# Mutational analysis of an antibody Fv against a Pseudomonas DUF596 domain

A phenylalanine in a loop, flanked by a tyrosine and an aspartate, was the most distinctive residue of the site studied on this DUF596 domain-containing protein from Pseudomonas. The binder was an antibody Fv with a heavy chain (HC) and a light chain (LC). All structures and binding outcomes described here were predicted by computation, and none came from an assay.

Target sequence: MNTINDDLYNLILESAYGFDTGSLWLSILNEFPDESLDNRKEIFLDVMSRLLKEGKARLALQVYLEGSTDDQINQFRDAWPQWDDIDEDTFWVRKDGVACTPGGLVWVYENGAEVWT

Starting Fv: VH: DVQLQESGPSLVKPSQTLSLTCSVTGDSKGIFFWSWIRKFPGNRLEYMGFVRSKRYTIYNPSLKSRISITRDTSKNQYYLDLNSVTTEDTATYYCANAHLDYWGQGTLVTVSA VL: DIVLTQSPATLSVTPGNSVSLSCRASQSVNNALHWYQQKSHESPRLLIKYASILESGIPSRFSGSGSGTDFTLSINSVETEDFGMYFCQQLQSFRFTFGGGTKLEIK

Here is the predicted structure of the unmutated complex.
Amino acid sequence: MNTINDDLYNLILESAYGFDTGSLWLSILNEFPDESLDNRKEIFLDVMSRLLKEGKARLALQVYLEGSTDDQINQFRDAWPQWDDIDEDTFWVRKDGVACTPGGLVWVYENGAEVWT
Amino acid sequence: DVQLQESGPSLVKPSQTLSLTCSVTGDSKGIFFWSWIRKFPGNRLEYMGFVRSKRYTIYNPSLKSRISITRDTSKNQYYLDLNSVTTEDTATYYCANAHLDYWGQGTLVTVSA
Amino acid sequence: DIVLTQSPATLSVTPGNSVSLSCRASQSVNNALHWYQQKSHESPRLLIKYASILESGIPSRFSGSGSGTDFTLSINSVETEDFGMYFCQQLQSFRFTFGGGTKLEIK
């Protein structure tokens, strides 16, 4: 469910459009410095859901993720690591250098171009 | 409505550190990731790198350990430090947002003995 | 790094005529290619985003085409204010690179 209004959505995209999921996460962190981490997670998932529903982005890990928008967002929710395992600067990157979200962003542009991050 | 202004010395001696500041004014909402680019004599542009966060920076490998790009969010300022400069570092230096659609006016830095 | 080769290096044109500028990438950048204009004593100005999307405020005589490795910037009916340098830039990765530029000058 998209709970973020159009103005906030567009504000977040000013810096995150065209970049990876970690850039989207940091854009949300910077726009909502007083929000809890749990609320920022829900904002992140709402923005991603809206991007998928509007066709502005797709999700892929080597191949496009399958399922409905809700199915794909739930993969992020279900795989979400404990907060001690998230580096706020680099998102799902741990000290061992291994990070794997359920999918990365593939941006879809007005001319139909898809740019894999 | 965002304005970027580079500042710093216009003349730096070889082997010293070139240090520049990018000051951001106006409505910068949604613009948090900043880049440095330089233009050499002869019109060649070189992307130097950008900073997203304290620990997430991307640098041009040709600049390797000589470059540092940092930010001070409380001052809306972004910094370039380039160590051990030579005359080959003479260029006009620009700050820009990460999408490179907002650019400062540029500042010429000459490296000369 | 992805090398962008622009041709020709210099293009002389009489105002009113149309021109095309080429940018060739050493490997596919899909549609992640921007075009910039830089006039003397000015900062670069974004003209075309993602190969073919015209930036807001840019005259419609500018257009972009291509994908993968071969890209073209077209200017219909060149005007005197169009003379200057033109650069392509790839953003397929965060290691952005620029082409060497094409100088558009009056014939």
């Amino acid at each position: 469910m998209n709970t973020i209004n159009d103005d906030l959505y567009n504000l977040i995209l000013e810096s995150a459009y065209g970049f990876d999921t970690g850039s989207l996460w940091l854009s949300i962190l910077n726009e909502f410095p007083d929000e809890s981490l749990d609320n920022r997670k829900e904002i992140f998932l709402d923005v991603m859901s809206r991007l998928l529903k509007e066709g502005k982005a797709r999700l892929a890990l080597q191949v496009y993720l399958e399922g409905s928008t809700d199915d794909q967002i739930n993969q992020f929710r279900d795989a979400w690591p404990q907060w001690d395992d998230i580096d706020e600067d680099t998102f799902w990157v741990r000290k061992d250098g291994v990070a794997c979200t359920p999918g990365g962003l593939v941006w879809v542009y007005e001319n139909g171009a898809e740019v894999w991050t | 409505d965002v304005q970027l202004q580079e500042s710093g010395p216009s003349l730096v001696k070889p082997s010293q550190t070139l240090s520049l500041t990018c000051s951001v004014t106006g409505d910068s909402k949604g613009i948090f990731f900043w880049s440095w680019i330089r233009k050499f004599p002869g019109n060649r542009l070189e992307y130097m790198g950008f900073v997203r966060s304290k620990r997430y920076t991307i640098y041009n490998p040709s600049l390797k350990s000589r470059i540092s790009i940092t930010r001070d969010t409380s001052k809306n300022q972004y910094y370039l430090d380039l160590n051990s400069v030579t005359t080959e570092d003479t260029a006009t230096y620009y700050c820009a947002n990460a999408h490179l659609d907002y650019w400062g006016q540029g500042t010429l830095v000459t490296v000369s003995a | 790094d992805i090398v962008l080769t622009q041709s020709p290096a210099t293009l002389s044109v009489t105002p009113g005529n149309s021109v095309s500028l080429s940018c060739r990438a050493s490997q596919s950048v899909n549609n992640a290619l921007h075009w910039y204009q830089q006039k003397s004593h000015e900062s670069p100005r974004l003209l075309i985003k993602y190969a073919s999307i015209l930036e807001s405020g840019i005259p419609s005589r500018f257009s972009g085409s291509g994908s993968g490795t071969d890209f073209t910037l077209s200017i219909n009916s060149v005007e005197t204010e169009d003379f200057g340098m033109y650069f392509c830039q790839q953003l397929q990765s965060f290691r952005f690179t620029f082409g060497g530029g094409t100088k558009l000058e009056i014939k």

Numbering is sequential along each chain rather than by an antibody scheme. Binder residues are marked HC or LC, and unmarked residues belong to the target.

In the starting model, Phe19 lay against HC Ala98, HC His99 and LC Phe94. The HC also covered the helical residues Ser15, Ser23 and Leu26 and reached the acidic loop around Asp89, while the LC met the stretch from Tyr109 to Ala113. Each design was compared with its parent, the best design up to that point.

1. HC R55S was predicted to be neutral, and the parent was retained. In CDR-H2, the arginine had formed salt bridges with Asp87 and Asp89, whereas serine hydrogen-bonded to Asp89. A short polar side chain apparently served this acidic loop about as well as a long, charged one.

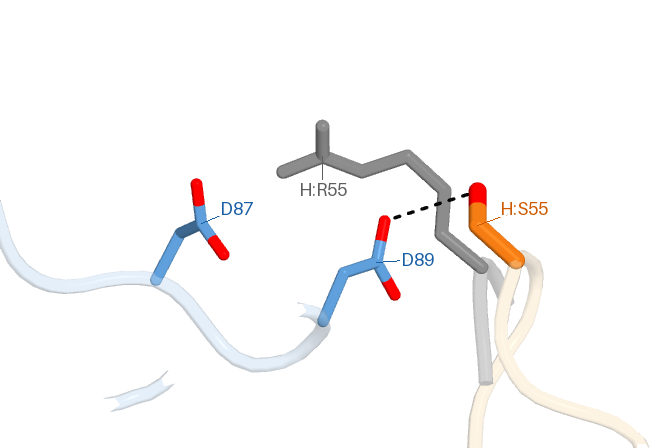
HC R55S near Asp87 and Asp89, with the old side chain in gray, the new one in orange and target residues in blue. The close-ups each come from a single predicted structure, whose polar contacts are dashed; a bond that most other predictions lack is treated as absent in the text.

2. LC N31L left predicted affinity essentially unchanged and was not kept. Both side chains rested against Ala113, suggesting that this CDR-L1 contact needed no amide and gained little from added hydrophobicity.

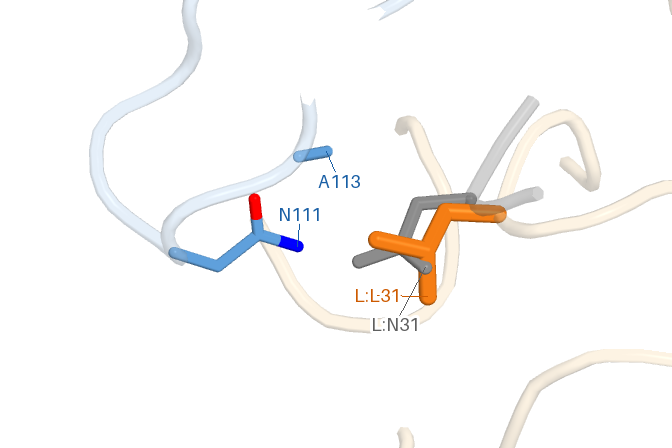
LC N31L beside Asn111 and Ala113.

3. With LC I53R/F96L, predicted affinity fell sharply, and the pair was discarded. LC Ile53 in CDR-L2 had lain against Tyr109, Glu110 and Asn111, while LC Phe96 in CDR-L3 had no consistent target contact. The variant could not be docked reliably, so disrupted packing at the interface could not be distinguished from a change within the Fv.

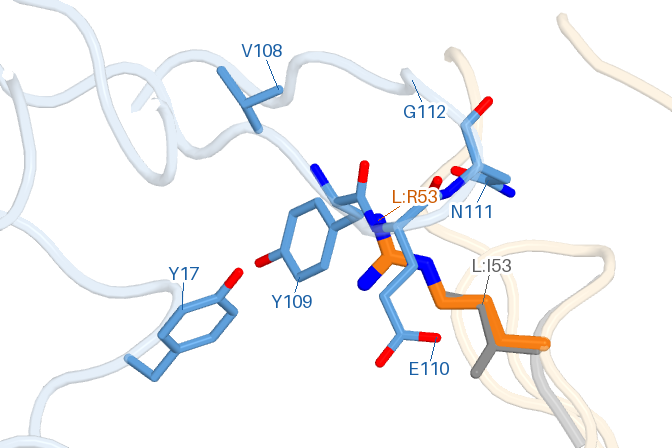
LC I53R overlaid on the parent's pose, with Tyr109, Glu110 and Asn111.

4. HC F32L with LC N30R was predicted to be neutral, so the parent stood. In CDR-H1, phenylalanine had contacted Asn30 and Glu31, and leucine instead met Ser15, Ser27 and Asn30. LC Arg30 reached Trp116, where the asparagine had made no lasting contact, and LC Phe94 gained Asp20. These additions brought no net advantage.

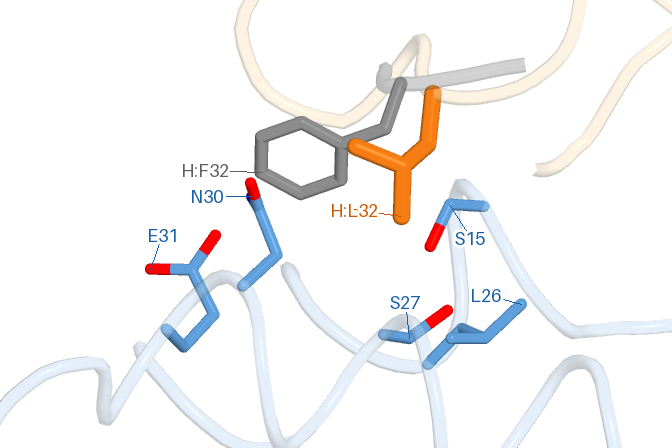
HC F32L among Ser15, Leu26, Ser27, Asn30 and Glu31.

5. HC A98S was predicted to be deleterious and was dropped. The alanine methyl in CDR-H3 had sat against Phe19, and the serine variant yielded no dependable model of the complex. A hydroxyl beside the aromatic ring may have given up water without finding a hydrogen-bond partner.

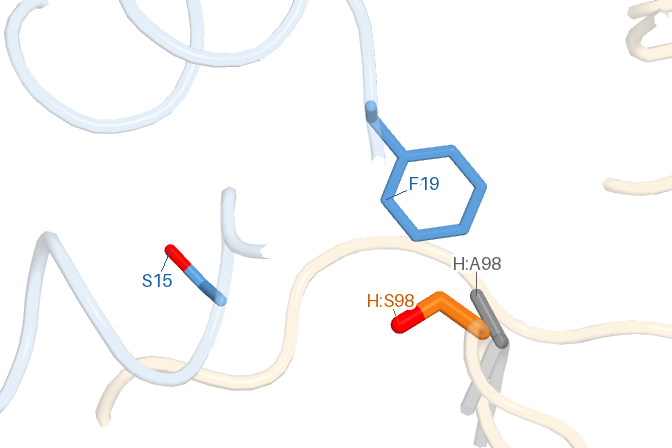
HC A98S with Ser15 and Phe19.

6. HC F33H/S53G/R55S raised predicted affinity and became the parent. HC Phe33 had contacted Ser15, Ser23 and Leu26; histidine instead lay against Phe19 and hydrogen-bonded to Ser23, combining ring packing with polarity. HC Gly53 only grazed Leu26 and Asp89, where serine had pressed against Asp89. HC Ser55 gave up the arginine's salt bridges but made side-chain and backbone hydrogen bonds with Asp89, and HC Arg52 gained a bond to that residue's backbone. HC Phe32 shifted from Glu31 toward Leu26 and Ser27, and HC Gly30 lost its backbone-to-backbone bond with Ser15. Since R55S alone had been neutral, the gain probably required at least one of the other mutations.

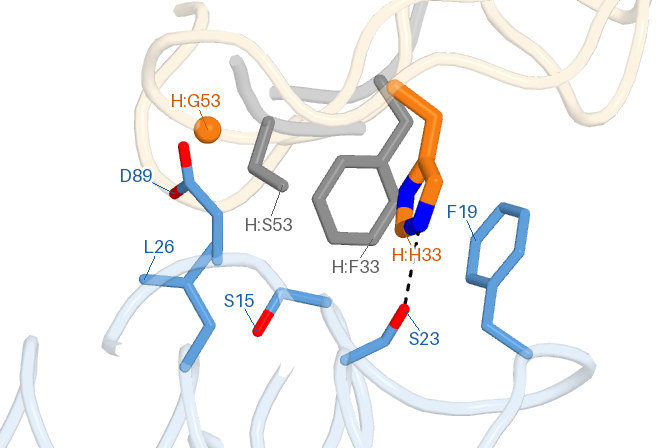
HC F33H and S53G, with the old binder overlaid on the new pose, near Phe19, Ser23, Leu26 and Asp89.

7. HC S55T with LC S52P was predicted to be strongly deleterious and was rejected. Both serines had made hydrogen bonds, HC Ser55 to Asp89 and LC Ser52 to Asn111, and the variant's placement was uncertain. Threonine adds a branch, while proline removes the hydroxyl and constrains the backbone, so either could have been responsible.

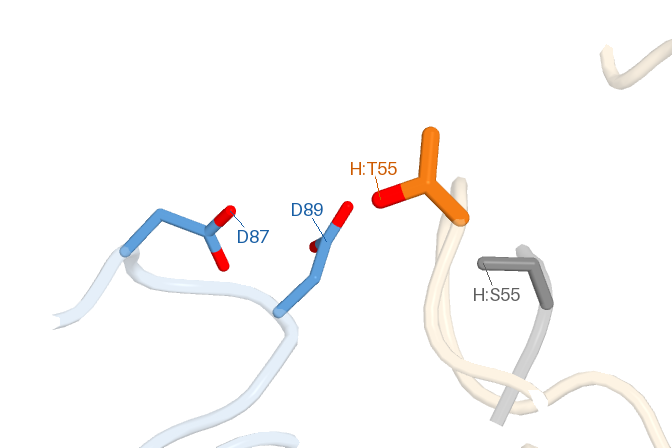
HC S55T near Asp87 and Asp89.

8. Predicted affinity fell with LC N31E/Q92F, which was not kept. LC Glu31 preserved the Ala113 contact, but LC Phe92 could not replace the glutamine's hydrogen bonds from CDR-L3 to the backbone of Glu114 and Trp116. The backbone bond between LC Asn30 and Glu114 also disappeared, as did the packing of HC Arg52 against Gly22 and Ser23. Lost bonding along the target strand was a plausible cause, although the new negative charge near Glu114 may have contributed.

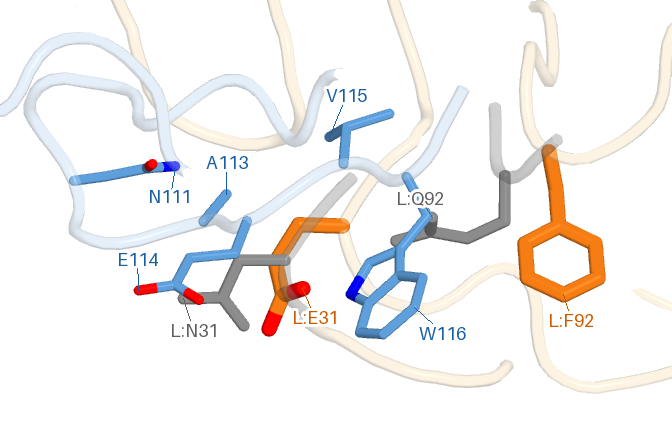
LC Q92F and N31E along Ala113, Glu114, Val115 and Trp116.

9. LC A32H was predicted to be deleterious, leaving the parent in place. Alanine had fitted against Val115, whereas histidine merely brushed Val115 and Trp116. LC Asn30 again lost its bond to Glu114, and HC Arg52 its packing against Gly22 and Ser23. New backbone bonds from HC Gly30 to Ser15 and HC Tyr56 to Asp89 did not compensate. The larger ring appeared to shift the Fv on the target.

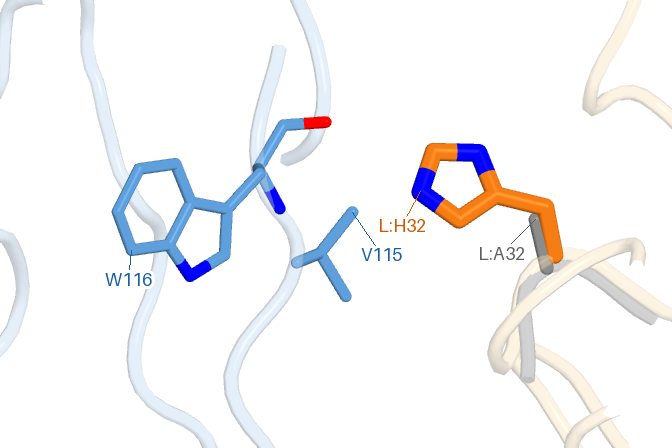
LC A32H, with the old binder overlaid on the new pose, beside Val115 and Trp116.

10. HC Y56R/H99F with LC S52H caused a large fall in predicted affinity and was set aside. HC Tyr56 had covered Asp89 and Thr90, HC His99 had contacted Phe19 and bonded to the Tyr17 backbone, and LC Ser52 had bonded to Asn111. A phenylalanine side chain cannot form the Tyr17 bond, but without a trustworthy model the loss could not be assigned to any one mutation.

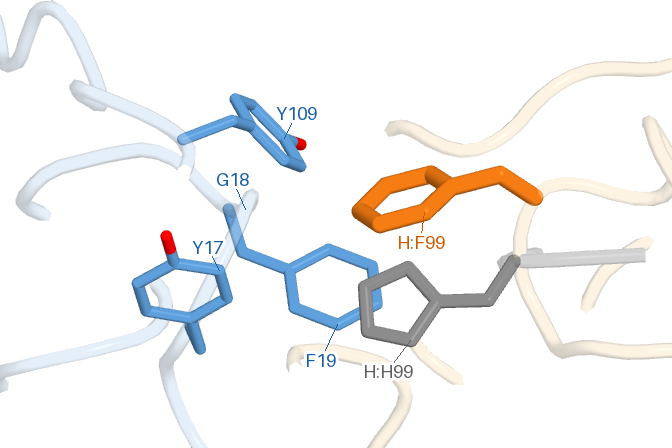
HC H99F near Tyr17, Gly18, Phe19 and Tyr109.

11. The reversion HC G53S lowered predicted affinity, so glycine was retained. Glycine had scarcely met Leu26 and Asp89, and serine made no stable contact. The damage appeared in the neighbours: HC Lys54 and HC Ser55 lost their backbone bonds with Asp89, and HC Tyr56 lost Thr90. Glycine probably allowed CDR-H2 to adopt a shape that fitted the acidic loop.

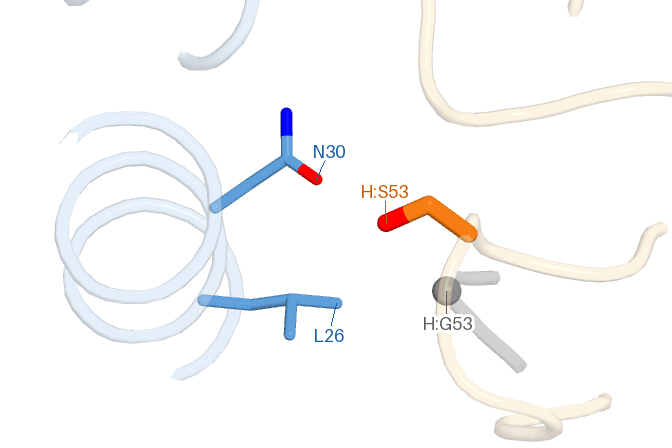
HC G53S, with the old binder overlaid on the new pose, near Leu26 and Asn30.

12. HC R52S with LC I53L/L91M was predicted to be highly deleterious and was discarded. HC Arg52 had formed a salt bridge with Asp20, lain across Gly22, Ser23 and Leu26, and hydrogen-bonded to Ser23 and the Asp89 backbone. LC Ile53 had contacted Asn111, and LC Leu91 had only skimmed Val115 and Trp116. No reliable complex emerged. Losing the arginine's reach and charge was the likeliest cause, though it was not tested alone.

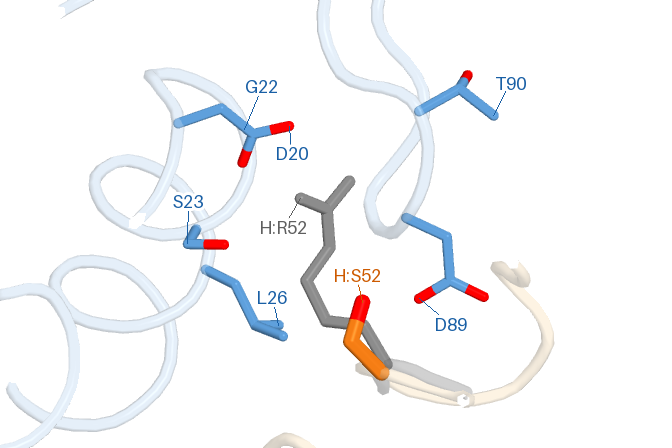
HC R52S overlaid on the parent's pose, with Asp20, Gly22, Ser23, Leu26 and Asp89.

13. Predicted affinity dropped steeply with HC G30Y/F32T, and the parent was kept. HC Gly30 had lightly touched Glu14 and Ser15; tyrosine reached Leu11 and Glu31 and made a backbone bond with Ser15. HC Thr32 kept Leu26 and Ser27 but lost the phenylalanine's contacts with Ser15 and Asn30. Also lost were the HC Lys54 salt bridge to Glu88, HC Arg52 packing against Ser23 and the LC Asn30 bond to Glu114. Added bulk at one position or reduced coverage at the other may have unsettled the interface.

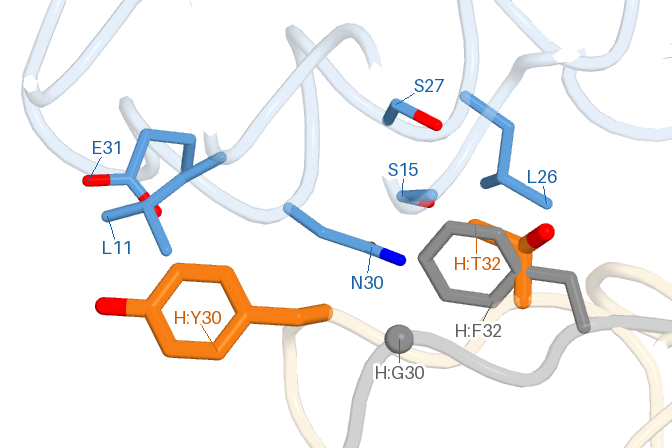
HC F32T and G30Y among Leu11, Ser15, Leu26, Ser27, Asn30 and Glu31.

14. LC S52R was predicted to be strongly deleterious and was rejected. It replaced the serine that bonded to Asn111, and the variant could not be positioned with confidence. Together with the proline and histidine designs, this isolated mutation suggested that the position needed a small hydrogen-bonding side chain.

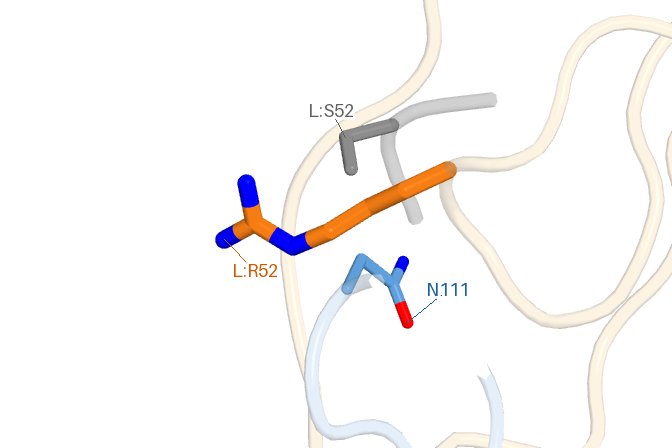
LC S52R beside Asn111.

15. HC F32L/H99K was predicted to be beneficial and became the parent. HC Leu32 kept Ser15 and Leu26 and exchanged Ser27 and Asn30 for Ser23. HC Lys99 preserved both roles of the histidine, bonding to the Tyr17 backbone and lying against Phe19. Its amine and aliphatic stem suited these roles, and its charge may have complemented the acidic target. F32L had earlier been part of a neutral pair, but in another parent, so neither mutation could be credited alone.

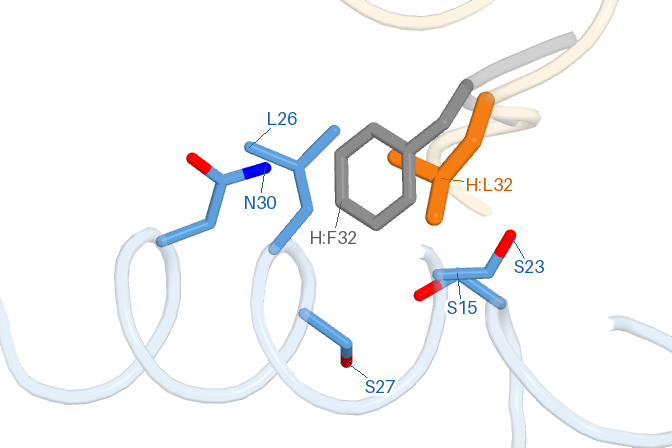
HC F32L with Ser15, Ser23, Leu26, Ser27 and Asn30.

16. With HC L100F, predicted affinity rose, and the mutation was carried forward. Neither side chain at this CDR-H3 position made a persistent target contact, so the contacts did not explain the gain. The ring may have supported the loop from within the Fv.

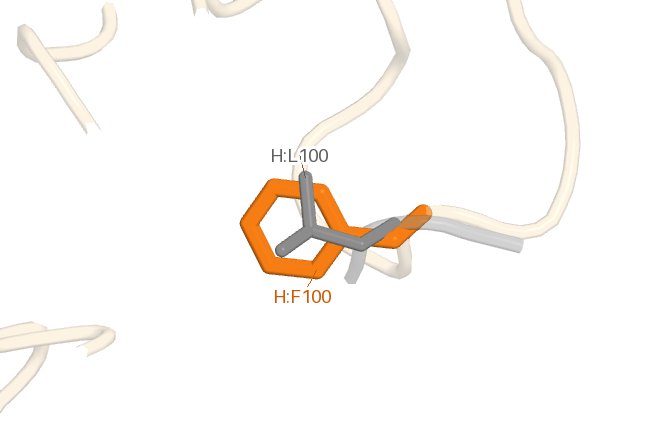
HC L100F, with no target residue close enough to be drawn.

17. HC G30R with LC A32L/I53L was predicted to be deleterious and was not adopted. Where glycine had only grazed Ser15, HC Arg30 made a backbone bond with it, contacted Leu11 and formed a salt bridge with Glu31. HC Lys29 also paired with Glu31, and HC Lys99 bonded to the Glu14 backbone. LC Leu32 added Tyr109 to its Val115 contact, but LC Leu53 lost the isoleucine's hold on Glu110 and Asn111. LC Tyr50 lost its Tyr109 bond and Ala113 contact, and LC Asn30 its Glu114 bond. The LC losses seemed to outweigh the HC gains.

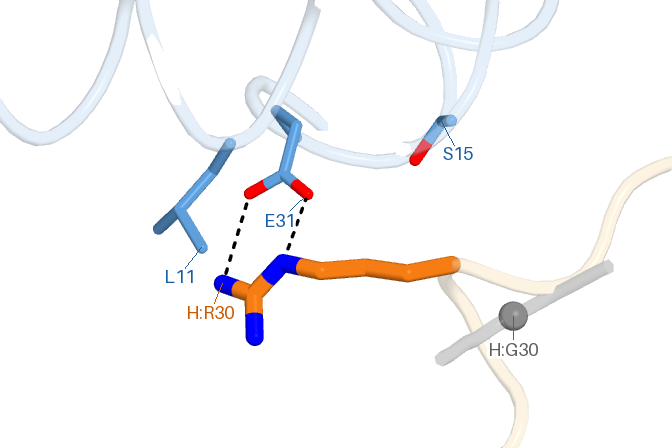
HC G30R near Leu11, Ser15 and Glu31.

18. LC F94M brought a large fall in predicted affinity and was discarded. The CDR-L3 phenylalanine had spanned Phe19, Asp20 and Thr117, whereas methionine reached only Phe19. LC Asn30 and LC Gln92 lost their bonds to the Glu114 backbone, and LC Tyr50 lost Ala113, although HC Lys99 gained a bond to the Glu14 backbone. The broad, rigid ring probably helped seat the LC in a way that a flexible chain could not.

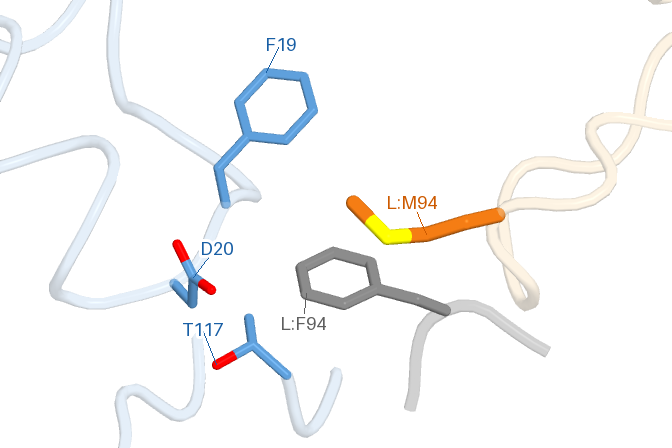
LC F94M with Phe19, Asp20 and Thr117.

The best design overall was design 16, carrying HC F32L/F33H/S53G/R55S/H99K/L100F and the original LC. Its interface was modelled with confidence, and its predicted affinity was far above that of the starting Fv.

Final Fv: VH: DVQLQESGPSLVKPSQTLSLTCSVTGDSKGILHWSWIRKFPGNRLEYMGFVRGKSYTIYNPSLKSRISITRDTSKNQYYLDLNSVTTEDTATYYCANAKFDYWGQGTLVTVSA VL: DIVLTQSPATLSVTPGNSVSLSCRASQSVNNALHWYQQKSHESPRLLIKYASILESGIPSRFSGSGSGTDFTLSINSVETEDFGMYFCQQLQSFRFTFGGGTKLEIK

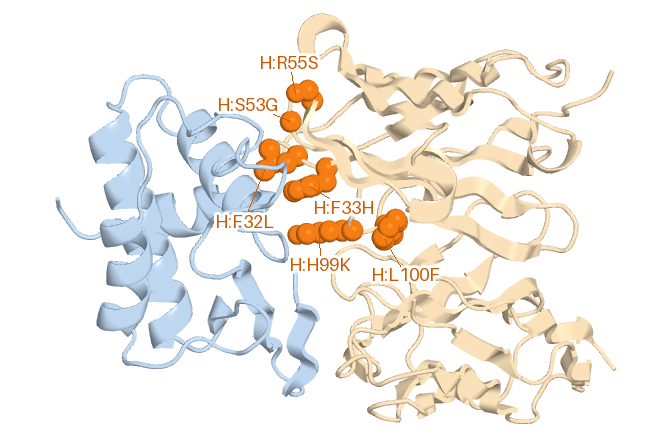
The final complex, with the target in pale blue, the binder in pale orange and side chains that differ from the start as orange spheres.

The predictions favored enclosing Phe19 with an aromatic ring at LC 94, a small nonpolar residue at HC 98, and side chains that both pack and hydrogen-bond at HC 33 (histidine, to Ser23) and HC 99 (lysine, to the Tyr17 backbone). Across the helical surface they favored a sizeable hydrophobe at HC 32 and an arginine at HC 52 reaching Asp20, although these HC 32, 33, 52 and 99 preferences rested on combined mutations. The Asp89 loop was served by glycine at HC 53 and hydrogen bonding from HC 55, where a salt bridge proved dispensable. Away from the target, phenylalanine was preferred to leucine at HC 100.

Along Tyr109 to Trp116, the predictions favored keeping LC Ala32 and LC Ser52 small and preserving the contacts of LC Asn30, Tyr50, Ile53 and Gln92. The changes to avoid were bulk at LC 32 or LC 52, a hydroxyl at HC 98, serine in place of HC Gly53 and loss of the LC Phe94 ring. Extra contacts at the edge of the site did not rescue designs that lost hydrogen bonding to the Glu114 backbone.